The target is a DUF3846 domain-containing protein from Staphylococcaceae.

Target sequence: MSKFLVYEYLSKSLKEIEFNHELDFLSVAYRSIQCEWIEYATLTPTIDIIVDGEGALKENNYINTIYDKQLDRVQFLFGNLMFVGFENGKTVGLSEKQINYIKDNVIVDTIPIEVYKALK

Starting binder: PTLDEKLEEYDEIASENLDEGFEFILEEVRKRGPPEKAEKFIKVLREFYRYALREIPSEEDVIDFLRAILFFILAQESPDGKIRLPLGGDN

Structure prediction before any mutation:
Amino acid sequence: MSKFLVYEYLSKSLKEIEFNHELDFLSVAYRSIQCEWIEYATLTPTIDIIVDGEGALKENNYINTIYDKQLDRVQFLFGNLMFVGFENGKTVGLSEKQINYIKDNVIVDTIPIEVYKALK
Amino acid sequence: PTLDEKLEEYDEIASENLDEGFEFILEEVRKRGPPEKAEKFIKVLREFYRYALREIPSEEDVIDFLRAILFFILAQESPDGKIRLPLGGDN
């Protein structure tokens, strides 16, 4: 059983998703993110964030802020976010250590896009 | 103070007095830009606050809404931040 973490921006909640690694990983990712095309953003050298690859082209009512307090790094991403492991050039399930790292060190929150636009 | 520490400070203030929590946010804005730009953004933030007080049914949810705004404001200063924007990818 592999685990991922999914941040759902509408509920502002972080959820663990379990799946059998023999199942189609991409099918799980597309259902969780609800998109036609995924892209990868780097959180740490061993943890990626899967996002809607067309998110920046869509009309978005919300924007997410992601802060890793260990690395002091910030990202702004649209839509649901799926945290996955990355090892030897491949997407893998998150280890328990990586899950704890995200829960302990990563802050994610979401605002209406109008606030973002007002800052520009 | 770190971004996380600033959020904790807001949490303490806002939990005791929501208006003071909002004023904390406005002060953080004033610290961060030329006064003219800061005051323009503060006018927008006052509209969001009025909206939140009218439309969000619980004080705790208003505190959380403002917290997300503060978080975004503080995140604009990160020297290592990357923004994925429409049509642009990382910059």

Every structure and effect described here rests on computer prediction rather than measurement.

## Mutant 1: I83V

Q: Should the binder substitution I83V go into an affinity-maturation round?

A: It is optional, as predicted binding seems unaffected. The binder's I83 sits in a loop with no stable contact, while the smaller valine rests against target F76. That touch brings no clear benefit, so the starting binder remains the template, the best design so far on which each mutant is built.

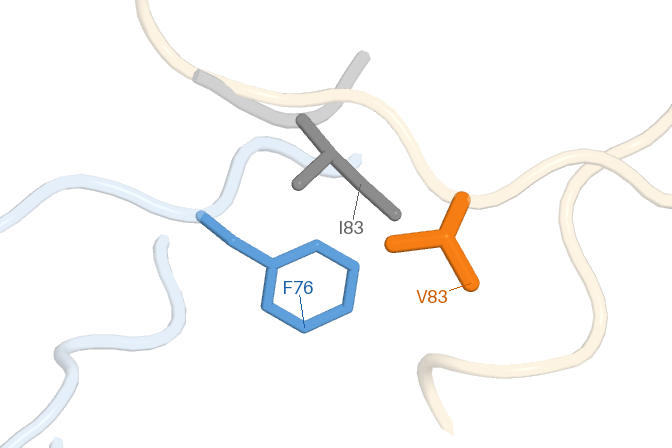
I83V beside target F76, with the old side chain in gray, the new one in orange and the target in blue. Dashes in these pictures mark polar contacts in a single prediction; the text follows the consensus of the predictions, so the two can differ.

## Mutant 2: F65D and A68Y

Q: How does F65D with A68Y stack up against the template?

A: Far behind it in predicted binding. In the template's helix 4, F65 lies against target P112 and A68 against target D109, but the mutant has no reliable placement. Aspartate puts charge at a nonpolar contact, and tyrosine may overfill the alanine's space. Either could be responsible.

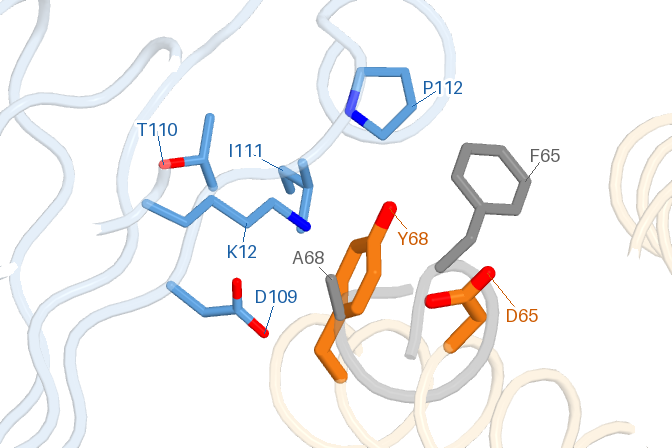
F65D and A68Y with target K12, D109, T110, I111 and P112.

## Mutant 3: A68H and P86I

Q: Do A68H and P86I affect how the binder holds the target?

A: They seem to: predicted binding weakens sharply, and the bound arrangement becomes uncertain. Histidine adds bulk where binder A68 meets target D109, while the loop residue P86 has no regular contact to lose. Both mutants that enlarge position 68 fare badly, suggesting a tight space, though neither tests it alone.

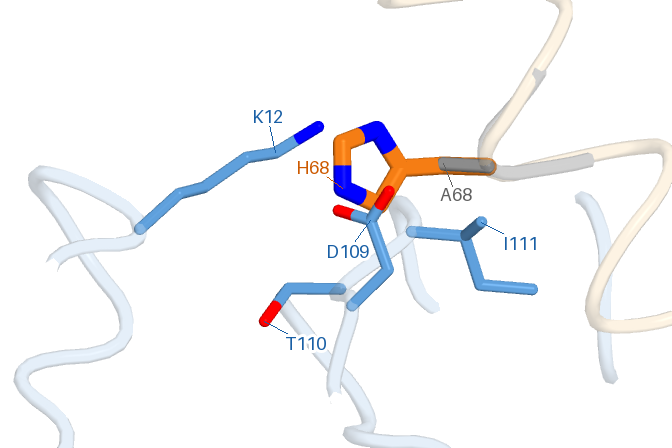
A68H overlaid on the template's pose, near target K12, D109, T110 and I111.

## Mutant 4: D64L and F71E

Q: With D64L and F71E in the binder, would the complex be more or less stable?

A: Much less stable, the prediction suggests, with no convincing docked position. In helix 4, binder D64 only grazes target K12, but F71 nestles among target T65, Y67, I107, V108 and D109. Putting a negative charge on that largely nonpolar patch is the likelier cause, although D64L may contribute.

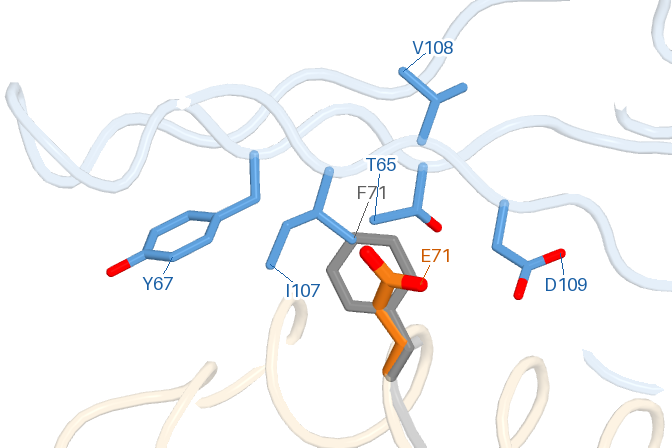
F71E overlaid on the template's pose, among target T65, Y67, I107, V108 and D109.

## Mutant 5: A75Q

Q: Does A75Q belong in an affinity-maturation round?

A: No, it is predicted to undermine binding severely. The methyl group of binder A75, on helix 4, fits against target V74 and F76. With glutamine, the binder finds no dependable fit, probably because a long polar side chain is poorly suited to this close hydrophobic contact.

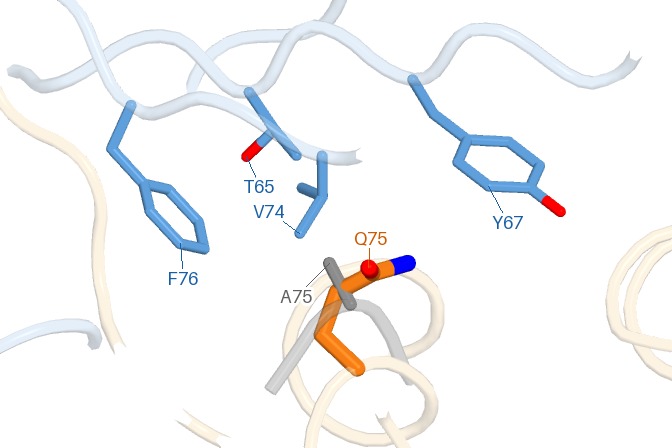
A75Q with target T65, Y67, V74 and F76.

## Mutant 6: L85F

Q: How does L85F compare with the template on binding?

A: Roughly level, as modelled. The binder's loop residue L85 has no consistent partner, whereas phenylalanine reaches target A56 and F78. Binder L7 also picks up target I107. Extra contacts do not automatically make a better design, and the template keeps its leucine.

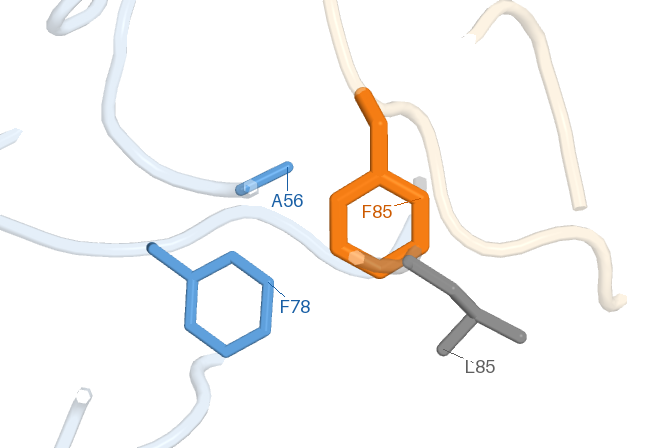
L85F in the mutant's pose, beside target A56 and F78.

## Mutant 7: F71Y

Q: Does F71Y make a difference to binding?

A: It seems to: predicted binding falls steeply. Tyrosine adds just a hydroxyl to the binder ring that sits among target T65, Y67, I107, V108 and D109, yet no trustworthy complex emerges. The site may lack room or a hydrogen-bond partner for that group. A dislike of polar groups would also fit the F71E mutant.

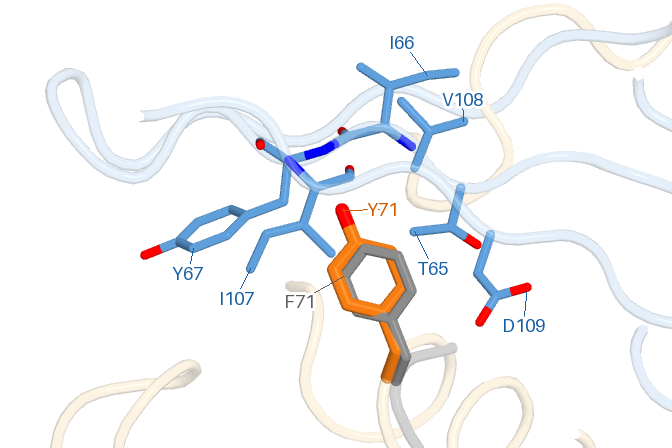
F71Y overlaid on the template's pose, with target T65, I66, Y67, I107, V108 and D109.

## Mutant 8: F65K

Q: Would F65K make the complex more or less stable?

A: Less stable, by prediction. Binder F65 covers target P112, a favorable pairing of aromatic and proline rings, while lysine holds no lasting contact. Binder F48 also loses target E114 and V115, which suggests that F65 helps support the neighboring packing.

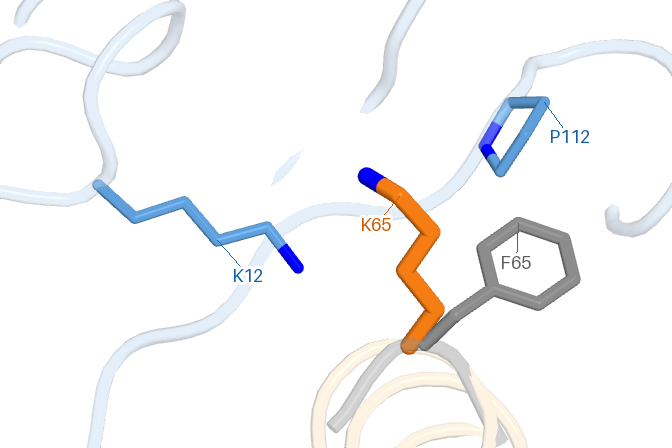
F65K with target K12 and P112.

## Mutant 9: L3F

Q: Should L3F be taken into affinity maturation?

A: No, it is expected to weaken binding. Binder L3, in helix 1, leans on target Y67. Phenylalanine keeps that contact and adds target I107, while the binder shifts and its F48 meets target P112. The larger ring may push the binder into a poorer position, as the added contacts alone do not explain the decline.

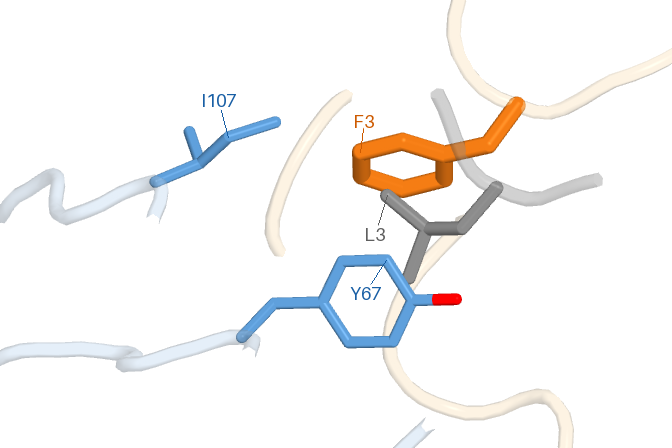
L3F beside target Y67 and I107.

## Mutant 10: F71Q and F72Y

Q: Where does F71Q with F72Y stand against the template?

A: Far behind in predicted binding, with no well-defined bound position. Glutamine removes the binder's ring from the patch around target Y67 and I107. Tyrosine adds a hydroxyl where binder F72 meets target F76, I111, Y116 and L119. Both make hydrophobic contacts more polar, but the sensitivity of position 71 leaves the cost of F72Y unknown.

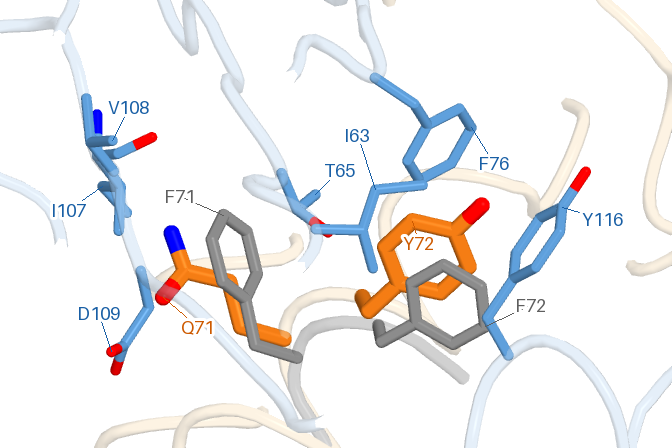
F71Q and F72Y overlaid on the template's pose, with target I63, T65, F76, I107, V108, D109 and Y116.

## Mutant 11: L87F

Q: Does L87F change how well the binder binds?

A: It doesn't appear to in the prediction. Neither leucine nor phenylalanine at this binder loop position engages the target consistently, so the larger ring presumably has little to offer. The template is unchanged.

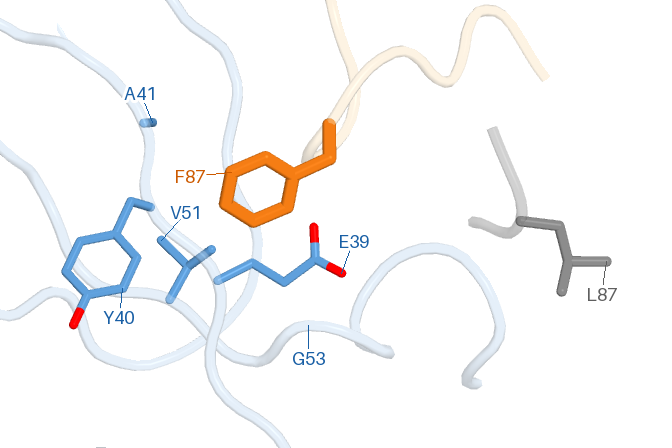
L87F in the mutant's pose, with target E39, Y40, A41, V51 and G53.

## Mutant 12: I69V and I83M

Q: If I69V and I83M went in, would the complex gain or lose stability?

A: It is predicted to be about equally stable. At position 69 of binder helix 4, valine retains isoleucine's contact with target V115. The loop's new methionine reaches target F76, while the salt bridge from binder D4 to target K69 disappears. These changes may be minor or may cancel, and neither substitution is kept.

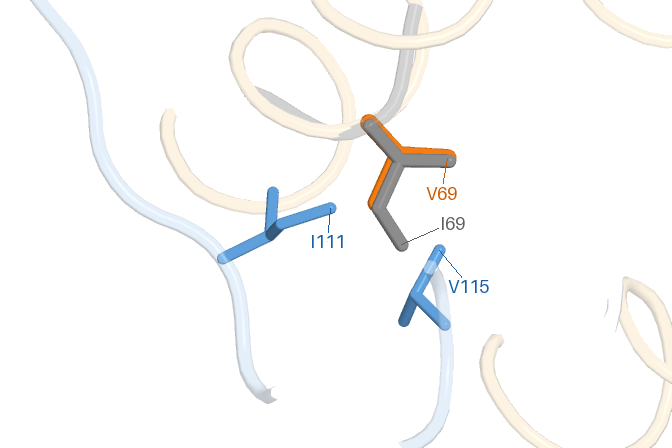
I69V beside target I111 and V115.

## Mutant 13: I73K and P86V

Q: Are I73K and P86V worth including in affinity maturation?

A: No, predicted binding suffers badly, and the binder cannot be placed with confidence. In the template, I73 on helix 4 merely brushes target L119, and P86 has no settled contact, so direct contacts explain little. New charge could disturb helix packing, or losing proline could loosen the loop.

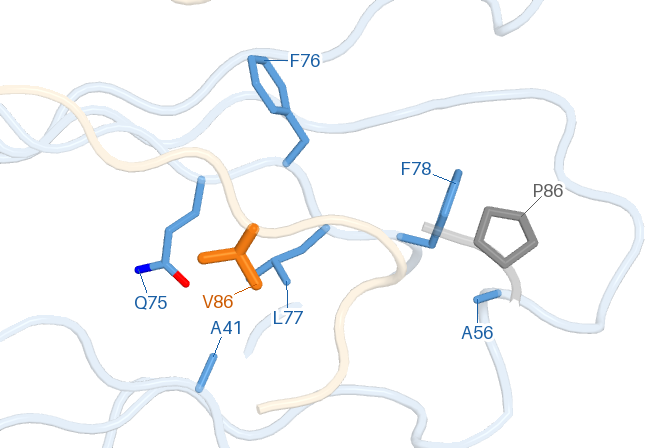
P86V overlaid on the template's pose, near target A41, A56, Q75, F76, L77 and F78.

## Mutant 14: E77I

Q: How does E77I measure up to the template?

A: Far ahead of it in predicted binding. Neither side chain at this binder loop position makes a persistent target contact, so the effect looks indirect. The binder shifts: its V44 and L45 gain target L119, its F48 trades target E114 for A118, and its F41 and V44 leave target A118. Swapping a charge for a hydrophobic group may favor this seating, though the contacts do not establish why. The E77I mutant becomes the template.

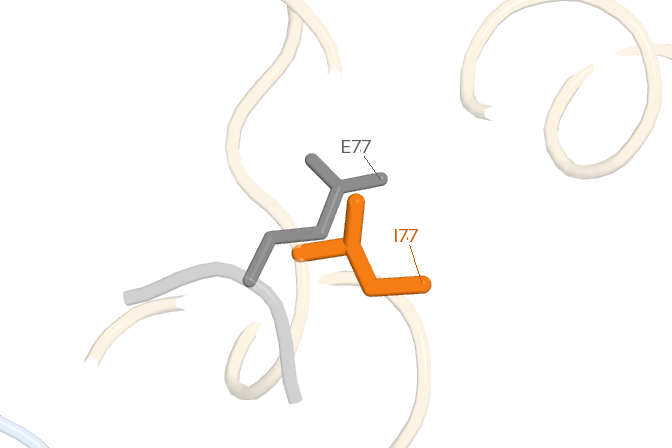
E77I, with no target residue near enough to be drawn.

## Mutant 15: L3A

Q: Does L3A have any effect on binding?

A: It seems to: modelled binding is far weaker. Alanine hardly reaches target Y67, which leucine rests against. Binder A75 also loses target Y67, and binder R84 loses target D72. Together with L3F, this suggests that position 3 needs a medium-sized hydrophobic side chain, so leucine stays.

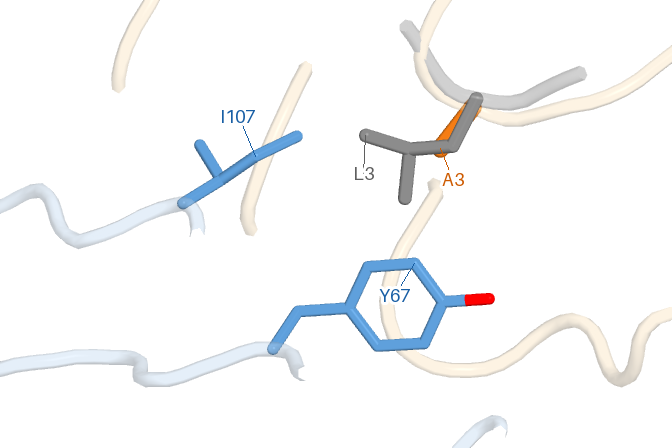
L3A with target Y67 and I107.

## Mutant 16: G33L and Y51R

Q: Would adding G33L and Y51R leave the complex more or less stable?

A: More stable, according to the prediction. Binder G33, in a loop, has no regular contact, but leucine there reaches target L119. Position 51, in helix 3, has no steady partner as either tyrosine or arginine.

That helix also repacks. Binder F41 gains target V115 and A118, binder V44 moves from target L119 to A118, and binder L45 and F48 release target L119 and A118, respectively. Better hydrophobic coverage of the target helix is plausible, but neither substitution can be credited alone. Both join E77I in the template.

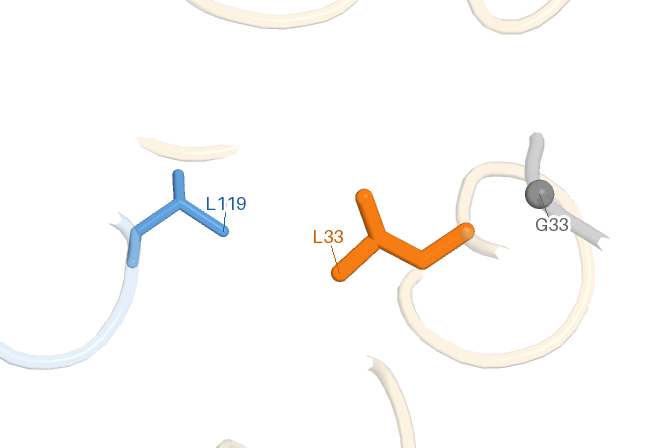
G33L beside target L119.

## Mutant 17: Q76S

Q: Should Q76S go into the affinity-maturation round?

A: Yes, it is predicted to boost binding. Binder Q76, on helix 4, lies against target F76 and L119 and hydrogen-bonds to target K120, whereas serine only skims F76 and L119.

Elsewhere, binder I83 gains target L119, and binder R84 meets target V74 and hydrogen-bonds to the backbone of target D72. In exchange, binder L33 loses target L119, and binder L87 loses target R73 and a backbone hydrogen bond with target V74. The smaller side chain may let the following loop settle more favorably. Q76S enters the template.

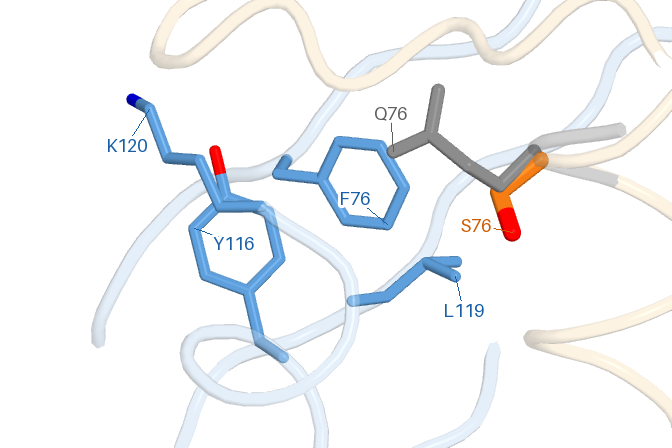
Q76S with target F76, Y116, L119 and K120.

## Mutant 18: F41I

Q: How does F41I stack up against the template?

A: Behind it in predicted binding. From helix 3, binder F41 spans target V115, A118 and L119, while isoleucine reaches only L119. The binder's loop suffers too: R84 and L85 lose hydrogen bonds to target D72 and Y116, respectively, and P86 leaves target V74. The broad ring seems to help seat the whole binder, and it is retained.

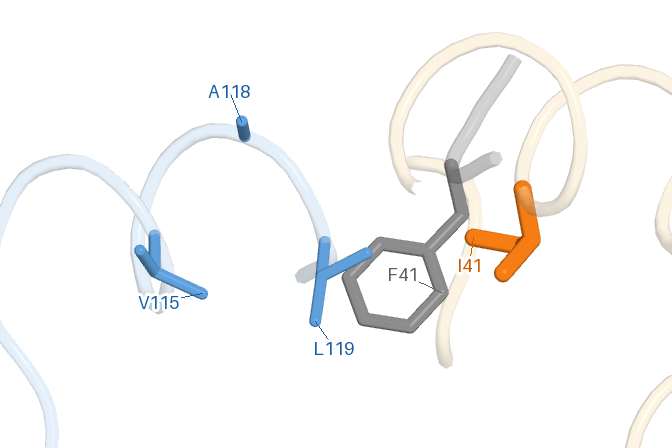
F41I with target V115, A118 and L119.

## What the target wants

The best design is mutant 17, which carries G33L, Y51R, Q76S and E77I and ranks far above the start in predicted binding.

Its sequence: PTLDEKLEEYDEIASENLDEGFEFILEEVRKRLPPEKAEKFIKVLREFYRRALREIPSEEDVIDFLRAILFFILASISPDGKIRLPLGGDN

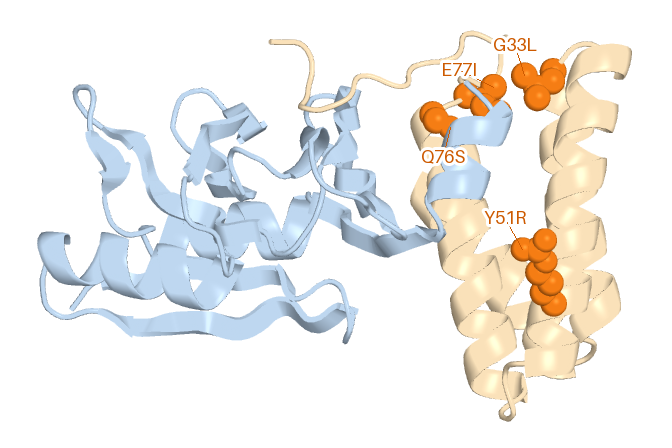
The whole final complex, with the target pale blue, the binder pale orange and side chains that differ from the start as orange spheres.

The predictions favor a hydrophobic face centered on binder helix 4. Its F71 occupies the strand surface around target Y67 and I107, its F72 bridges target F76 and I111 to the helix bearing Y116 and L119, and its F65 covers target P112. Small residues appear to suit binder position 75 and, less certainly, 68, while 69 seems to accept isoleucine or valine.

Around this core, the predictions favor leucine at binder position 3, against target Y67, and phenylalanine at 41, which joins binder V44 and F48 along the target helix. They also prefer a small serine at 76, a hydrophobic isoleucine at 77, and L33 and R51 as a pair. In the final model, the binder's loop from I83 to G88 adds packing and hydrogen bonds, including backbone pairing with target F76, and its R84 forms a salt bridge with target D72. Hydrophobic swaps at 83, 85 and 87 make little difference, though they are tested only on the starting binder.

The predictions argue against charge at binder position 65, even an added hydroxyl at 71, polar bulk at 75, a much larger or smaller residue at 3, and trading the ring at 41 for isoleucine.